# Mutating a minibinder against a Halobacterium chemotaxis protein

The target is a chemotaxis protein from Halobacterium.

Target sequence: MSATIELRAFRDINELADASAATVRGHIEQLAGVEAAVSVTGLTFLAPEDLGQHLGTAQTYAASVPLESRPHGVFCLNLGDTGGAALAEQMTGTEIAGTLSNMQESALKELMNILASGFLDGIANSLGIEIIHGPPTVYHDSGPVIADTLRPSGTEQPLLIMVNLGVELPALTETPVTFYLIPSADEFASLLNDLS

Starting binder: SEEEDEEYEKIVEAIEELLDGYDEEVKELLREFVDNEGSIFEIMQFLNISYDKETGEIKILRDPSNEKLLKYLKELKEKAEEQ

Folding the sequences together gives this model.
């Protein structure tokens, strides 16, 4: 891949993130029944070994969603502990706190699926493809533990893109939500090249 | 497009500013990758390049030692030549 393609890919990734945030907003509004504001506040290219550090050392609510079609890989999202719990309660009507009961896990899984589907649908629509993904696995643990679960020692050189979102509802000030797109680098680069 | 070129130049400038304290061999090798359009994503990942959309700033969050960055760039070049 040439740097010209990669420069276009950087712009394309930025545009994909913005479009996907708009789709996430739509899914949030459908679930919550209120207007939402969702914006991309940052993009970061990460080394895969840094994922646990960026998820944080404190306990956090996270989910992983396997990508079962091109681009194969994993999608991970992180709500944080305090702000994410408030968001989850607003959207699901279920208080999320501490060690998850089966009911709390199911509610959080529903929320995580809606967020992931919104983002992945936005990516898929912009790329002109269909992304098939599995159901989310939900975590409430420290970032390093979650990262160890997601990344067996044998995984090599995936692309890792961190997308920071700000989510705002009438009853909730801007709350950070973090997405981690971890696709096959070759497949994702090929998809971005096709956008030209 | 001019917009594409401006964003690319910002990334290059941010990388160059980080490298002011590094040896000339590191700077030359990095420019070779940039000029020959090779492996920019991998370099961006290694440096943890971050785009803050609220300020418009591009930041480099990692600060590898000269030896570590040089080793990484040489390994990346060797890998690319095997392709």
């Amino acid at each position: 891949m040439s740097a010209t393609i990669e420069l276009r890919a950087f712009r394309d990734i930025n545009e994909l993130a913005d479009a996907s945030a708009a789709t996430v907003r739509g899914h949030i509004e459908q679930l919550a029944g209120v207007e939402a504001a969702v914006s991309v506040t940052g993009l970061t290219f990460l080394a895969p070994e840094d994922l646990g550090q960026h998820l944080g050392t404190a306990q956090t609510y996270a989910a992983s969603v396997p990508l079962e079609s091109r681009p194969h890989g994993v999608f991970c999202l992180n709500l944080g502990d305090t702000g994410g719990a408030a968001l989850a309660e607003q959207m699901t009507g279920t208080e999320i706190a501490g060690t998850l009961s089966n009911m709390q896990e199911s509610a959080l899984k529903e929320l995580m699926n809606i967020l992931a589907s919104g983002f992945l649908d936005g990516i898929a629509n912009s790329l002109g493809i269909e992304i098939i993904h599995g159901p989310p696995t939900v975590y409430h643990d420290s970032g390093p533990v979650i990262a160890d679960t997601l990344r067996p020692s044998g995984t090599e050189q995936p692309l890792l893109i961190m997308v920071n979102l700000g989510v705002e509802l009438p009853a909730l000030t801007e709350t950070p939500v973090t997405f981690y797109l971890i696709p096959s680098a070759d497949e994702f680069a090929s998809l971005l090249n096709d956008l030209s | 497009s001019e917009e594409e070129d401006e964003e690319y130049e910002k990334i290059v400038e941010a990388i160059e500013e980080l490298l002011d304290g590094y040896d000339e061999e590191v700077k030359e090798l990095l420019r070779e990758f940039v000029d020959n359009e090779g492996s920019i994503f991998e370099i961006m990942q290694f440096l943890n390049i971050s785009y803050d959309k609220e300020t418009g700033e591009i930041k480099i969050l990692r600060d590898p030692s000269n030896e570590k960055l040089l080793k990484y760039l040489k390994e990346l070049k060797e890998k690319a030549e095997e392709q």

All structures and binding effects described here are computed predictions, not measurements.

1. Given Glu4Lys/Arg62Pro in the binder, the model expects greatly diminished binding. In the starting design, Glu4 on the first helix forms a salt bridge with target Arg11, and the loop residue Arg62 pairs with target Glu49 and Asp50. Neither replacement can make those charge pairs, which may explain the loss, but the mutant cannot be placed reliably on the target.

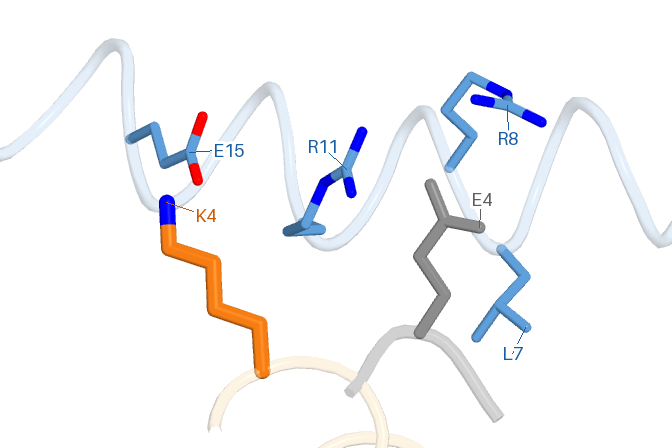
Glu4Lys laid onto the earlier pose, with the old side chain gray, the new one orange, and target Leu7, Arg8, Arg11 and Glu15 blue. Only one of the repeated predictions is pictured each time, with dashes for its possible hydrogen bonds; the text goes by what most predictions agree on, which may be fewer bonds.

2. With Glu4Gln/Gln45Asn/Tyr51Arg in place, predicted binding is far weaker than for the starting design. Binder Gln45, on the third helix, originally hydrogen-bonds to the backbone of target Leu46 and Pro158, while Tyr51, on the first strand, rests against target Phe10. A shorter amide, a lost ring and a lost charge could each hurt, but the new pose is too uncertain to say.

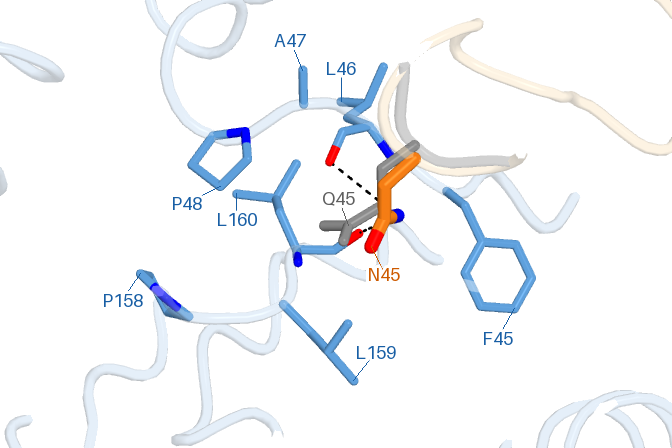
Gln45Asn beside target Phe45, Leu46, Ala47, Pro158 and Leu159.

3. From what the model says, Ile11Asn/Met44Gln/Tyr51Arg likely diminishes binding. The original side chains all touch target Phe10, and none of their polar replacements does, although Arg51 keeps the backbone hydrogen bond to target Leu43. This suggests that the Phe10 ring needs nonpolar neighbors.

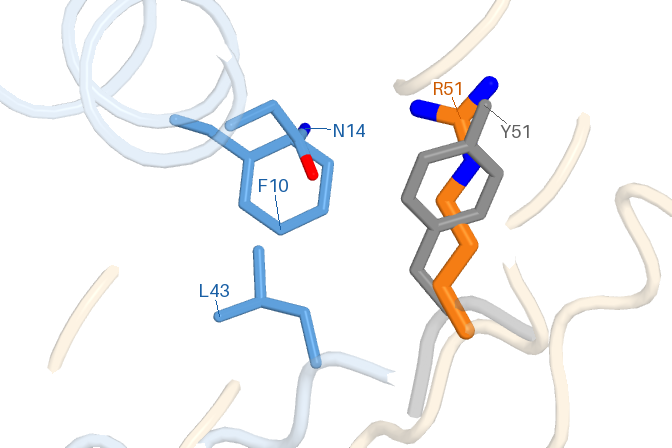
Tyr51Arg with target Phe10, Asn14 and Leu43.

4. The binder with Asn48Gln/Arg62Asn is predicted to be comparable to the starting design, which remains the best design so far. Asn62 gives up the salt bridges to target Glu49 and Asp50, while the longer loop residue Gln48 stays against target Leu46 and gains a hydrogen bond to Asp50. That gain may offset the loss.

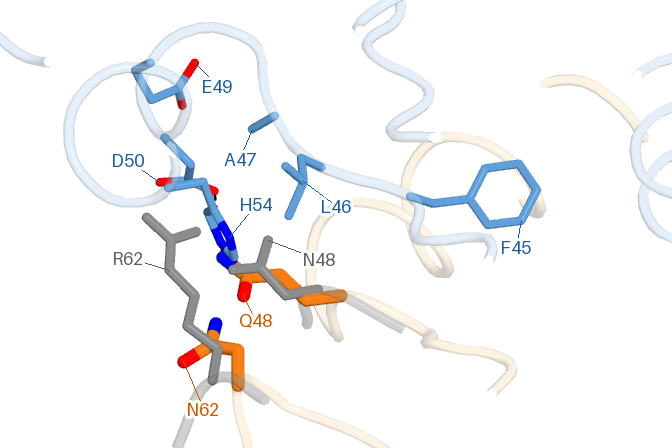
Asn48Gln/Arg62Asn near target Leu46, Glu49 and Asp50.

5. Asp5Ile/Ile11Tyr has essentially no effect on predicted binding. Both positions lie on the binder's first helix. Position 5 has no lasting contact with the target before or after, and Tyr11 meets target Phe10 as isoleucine did, so the larger side chain seems to add little.

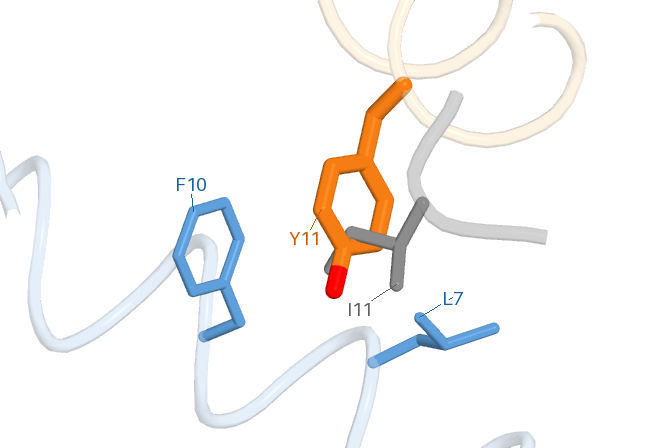
Ile11Tyr with target Leu7 and Phe10, the old binder laid onto the new pose.

6. Given Ile40Pro/Lys53Asn, the model expects diminished binding. In the binder's loop, Asn53 preserves lysine's hydrogen bonds to target Asn14 and Thr41 but loses the salt bridge to target Asp18. Pro40 still touches target Glu6, though proline could disturb the third helix. The lost charge is a plausible cause, but it is not tested alone.

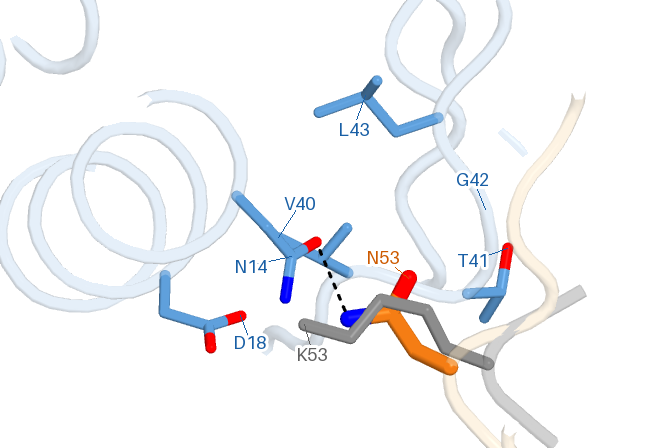
Lys53Asn among target Asn14, Asp18, Val40 and Thr41.

7. With Glu4Trp/Gln45Tyr in place, modelled binding is weaker than for the best design so far. Trp4 spreads over target Leu7, Phe10 and Arg11 but forms no salt bridge. Tyr45 reaches target Leu160 but loses glutamine's hydrogen bonds to the target backbone. Here the added packing apparently fails to repay the polar contacts given up.

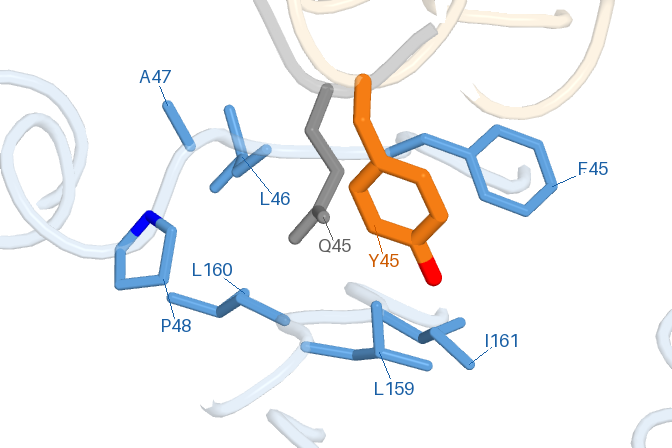
Gln45Tyr beside target Phe45, Leu46, Leu159 and Leu160.

8. According to the model, Phe41Met/Ile49Lys likely diminishes binding sharply. Binder Phe41, on the third helix, normally nestles among target Ala9, Ile13, Phe45 and Leu159, and Ile49 on the first strand pairs its backbone with target Phe45. No dependable binding mode emerges for the mutant. Removing the ring or placing a charge near this hydrophobic patch could be responsible.

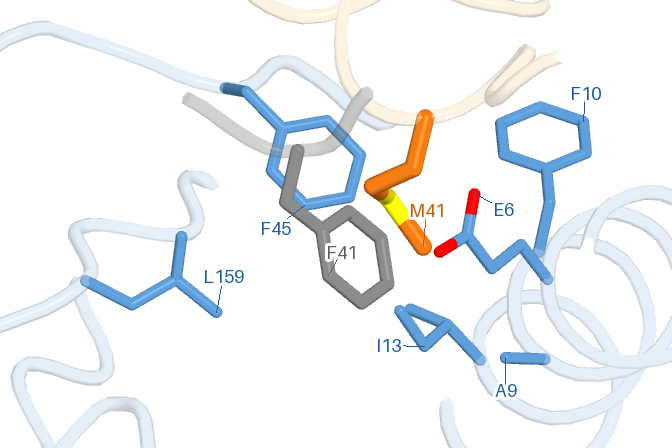
Phe41Met among target Ala9, Phe10, Ile13, Phe45 and Leu159.

9. The binder with Val34Ala/Met44Phe/Gln45Arg is a predicted hit comparable to the best design so far. Ala34, on the second helix, newly touches target Ile5, and Phe44 adds target Leu7 to methionine's contacts with Phe10 and Phe45. Arg45 retains only the hydrogen bond to target Pro158. Gains and losses may cancel, though a shift in the pose complicates that reading.

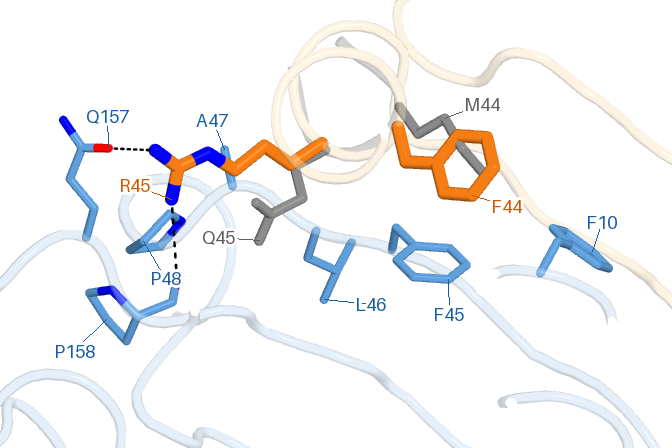
Met44Phe/Gln45Arg with target Phe10, Phe45, Leu46 and Pro158.

10. Glu37Asp/Tyr51Arg/Lys53Arg weakens predicted binding. Binder loop position 37 only grazes the target either way, and Arg53 keeps the salt bridge to target Asp18 but loses the hydrogen bond to Asn14. Arg51 again lacks tyrosine's contact with target Phe10. The recurrence makes Tyr51Arg a suspect, although it always comes with other mutations.

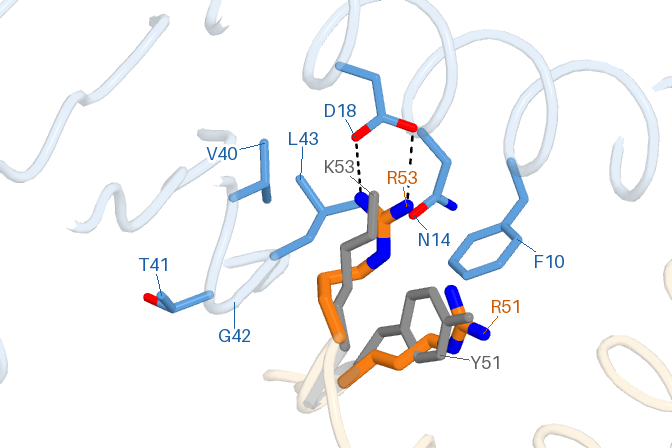
Tyr51Arg/Lys53Arg near target Phe10, Asn14, Asp18 and Thr41.

11. Given Glu4Tyr/Arg62Lys, the model expects improved binding, and both mutations are carried forward in the new best design so far. Tyr4 lies against target Arg11 without the former salt bridge. Lys62 pairs with target Asp50 but not Glu49, and binder Asn48 gains a hydrogen bond to the backbone of target Ala47. These contacts do not fully explain the gain, but they suggest that the salt bridge to Arg11 is dispensable.

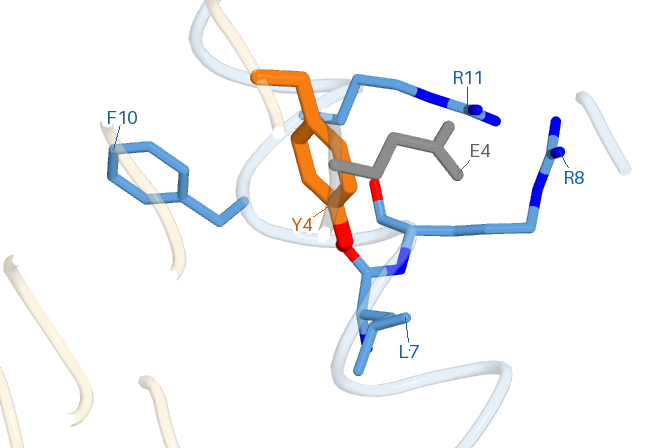
Glu4Tyr with target Leu7, Arg8, Phe10 and Arg11, the old binder laid onto the new pose.

12. With Glu7Leu/Met44Ile/Glu54Lys in place, computed binding is about the same as for the best design so far, and the mutations are not kept. Leu7 on the binder's first helix loses glutamate's hydrogen bond to target Asn14, while Ile44 holds target Phe45 and adds Leu159. In the loop, Lys54 turns a likely repulsion with target Glu174 into a salt bridge. Even that attractive swap brings no net gain in this combination.

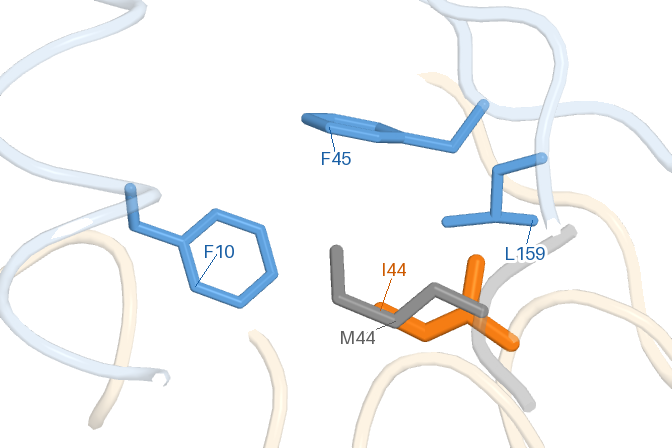
Met44Ile beside target Phe10, Phe45 and Leu159.

13. From what the model says, Glu42Asp/Asp52Glu likely leaves binding unchanged, so it is set aside. Binder position 42, on the third helix, makes no stable target contact, and position 52, on the first strand, merely brushes target Thr41 with either residue. Little effect is reasonable for peripheral swaps that preserve charge.

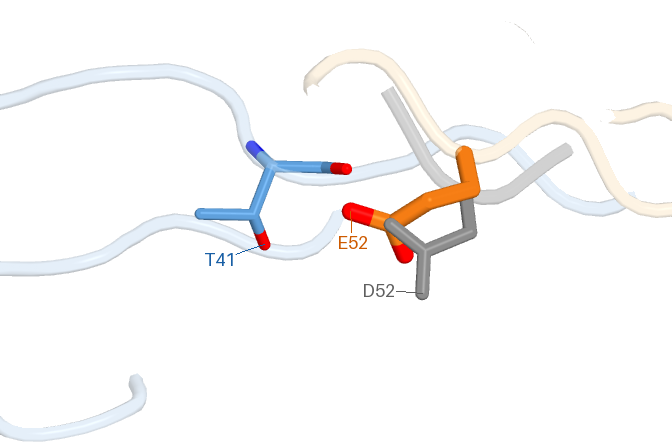
Asp52Glu next to target Thr41.

14. The binder with Phe33Tyr/Phe41Leu/Lys53Gly is a weaker predicted hit than the best design so far. Position 33 is hardly involved at the interface. Leu41 touches target Phe45 and Leu159 but loses the ring's contacts with Ala9, Phe10 and Ile13. Gly53 keeps the backbone bond to target Thr41 but has no side chain to offer Asn14 or Asp18. Either loss could account for the decline.

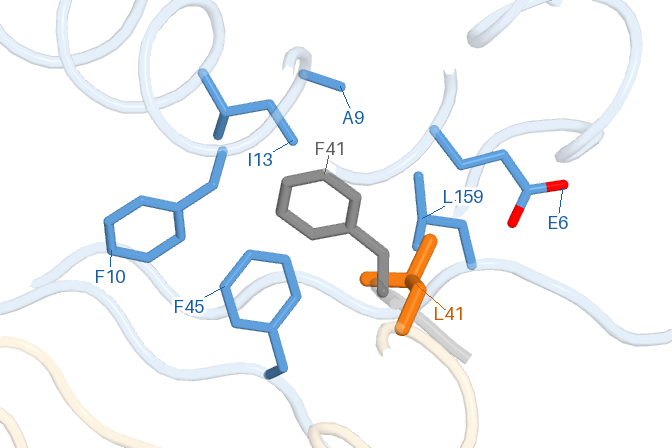
Phe41Leu among target Ala9, Phe10, Ile13, Phe45 and Leu159.

15. Glu37Asp/Ile40Val has little effect on modelled binding and is not retained. Asp37 loses a backbone hydrogen bond to target Glu6 and brings its own negative charge near that residue. Val40 settles against target Leu7, whereas isoleucine only skimmed Glu6. The extra packing may balance the less favorable polar arrangement.

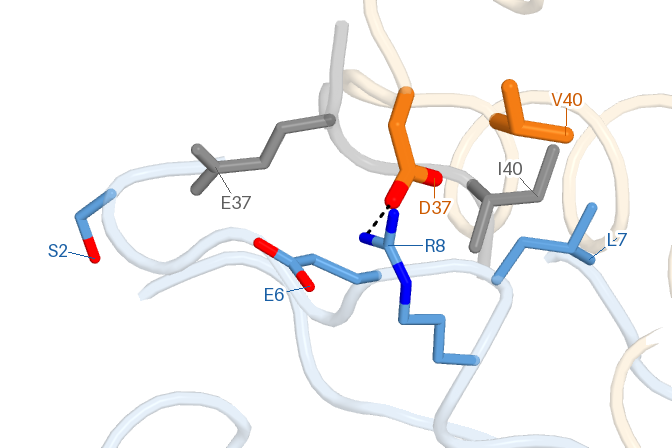
Glu37Asp/Ile40Val with target Ser2, Glu6, Leu7 and Arg8.

16. Given Ile40Met/Met44Leu/Lys62Thr, the model expects greatly diminished binding. Position 40 stays marginal and Leu44 still meets target Phe45, but Thr62 loses the salt bridge to target Asp50, and binder Gln45 loses its backbone bond to target Ala47. Unlike in mutant 4, no new bond to Asp50 appears. That may matter, though the contacts only partly explain so large a drop.

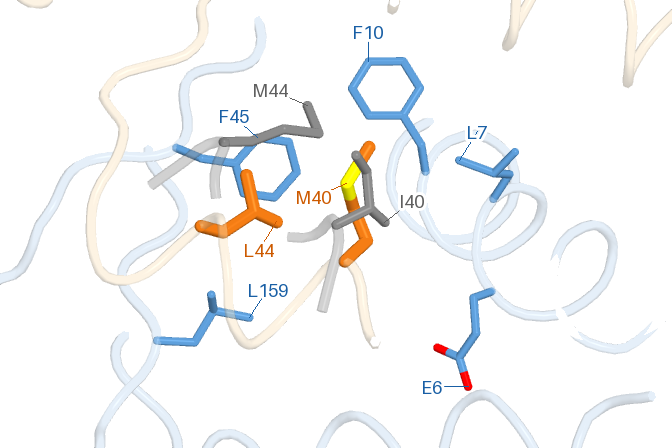
Ile40Met/Met44Leu near target Glu6, Leu7, Phe10 and Phe45.

17. With Tyr8His/Gln45Phe in place, predicted binding roughly matches the best design so far, which stays unchanged. His8, on the first helix, touches target Leu7 as tyrosine did. The new phenylalanine trades side-chain hydrogen bonds for packing against target Leu160 and Ile161. It also keeps the backbone bond to target Ala47, which tyrosine lost in mutant 7. An aromatic ring therefore seems tolerable here in some combinations.

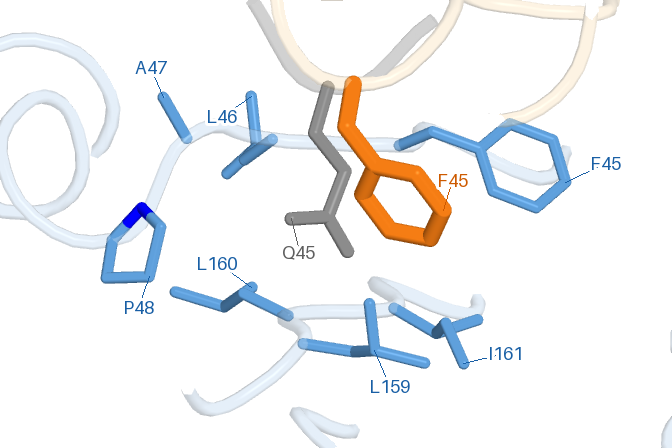
Gln45Phe beside target Phe45, Leu46, Ala47, Leu159, Leu160 and Ile161.

18. From what the model says, Gly38Ala/Ile49Met/Ile58Trp likely enhances binding, and all three mutations are kept. Trp58 reaches from the binder's second strand to target Phe10 and Phe45, where isoleucine made no lasting contact. Met49 preserves the backbone pairing with target Phe45, and the loop residue Ala38 loses glycine's bond to target Glu6. The new aromatic packing is the likeliest explanation, though no mutant isolates it.

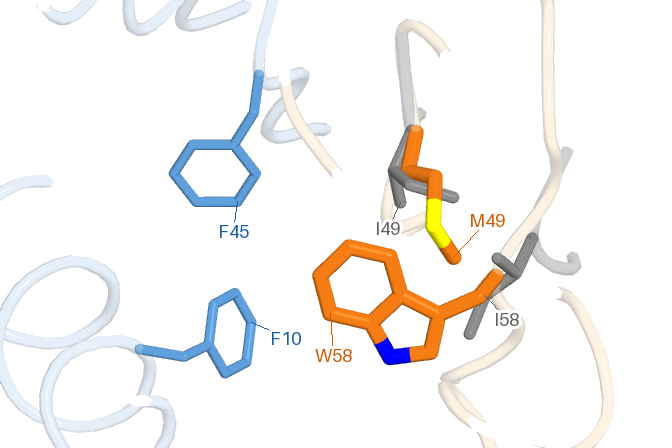
Ile49Met/Ile58Trp with target Phe10 and Phe45.

The best design overall is mutant 18, which carries Glu4Tyr/Gly38Ala/Ile49Met/Ile58Trp/Arg62Lys. It is predicted to bind far better than the starting design, through a confidently modelled interface.

Final binder: SEEYDEEYEKIVEAIEELLDGYDEEVKELLREFVDNEASIFEIMQFLNMSYDKETGEWKILKDPSNEKLLKYLKELKEKAEEQ

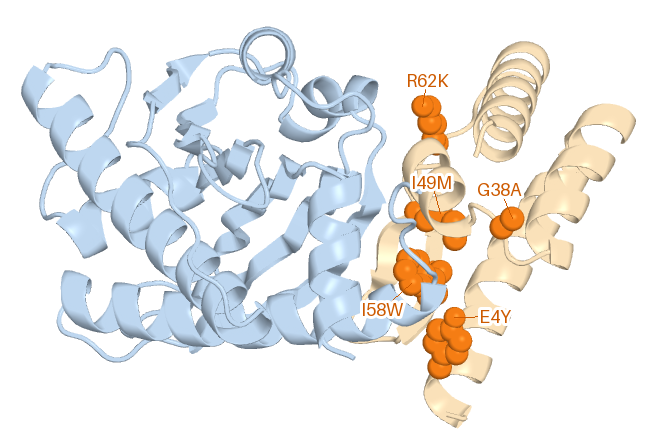
The whole final complex, with the target pale blue, the binder pale orange and the side chains that differ from the start as orange spheres.

The predictions favor a binder that covers target Phe10 and Phe45 with large nonpolar side chains. Binder Phe41, Tyr51 and Trp58 supply aromatic rings, helped by Met44, where phenylalanine and isoleucine also appear tolerable. Nearby, binder Tyr4, Tyr8 and Ile11 gather around target Leu7. The binder's backbone at positions 49, 51 and 53 pairs with the target strand at Phe45, Leu43 and Thr41, but this pairing persists in several weaker mutants, so the side chains seem to matter too.

Around that core, the predictions favor lysine at binder position 53, which reaches both Asn14 and Asp18 on the target, and a partner for target Asp50, either a positive residue at binder position 62 or an amide at 48. Binder position 45 suits glutamine, which combines packing with hydrogen bonds to the target backbone, although it accepts some substitutions.

The changes to avoid are polar or charged replacements in the hydrophobic core, smaller residues in place of binder Phe41, and leaving target Asp18 or Asp50 without a partner. Because every mutant combines mutations, these preferences are inferred from recurring patterns in the predictions.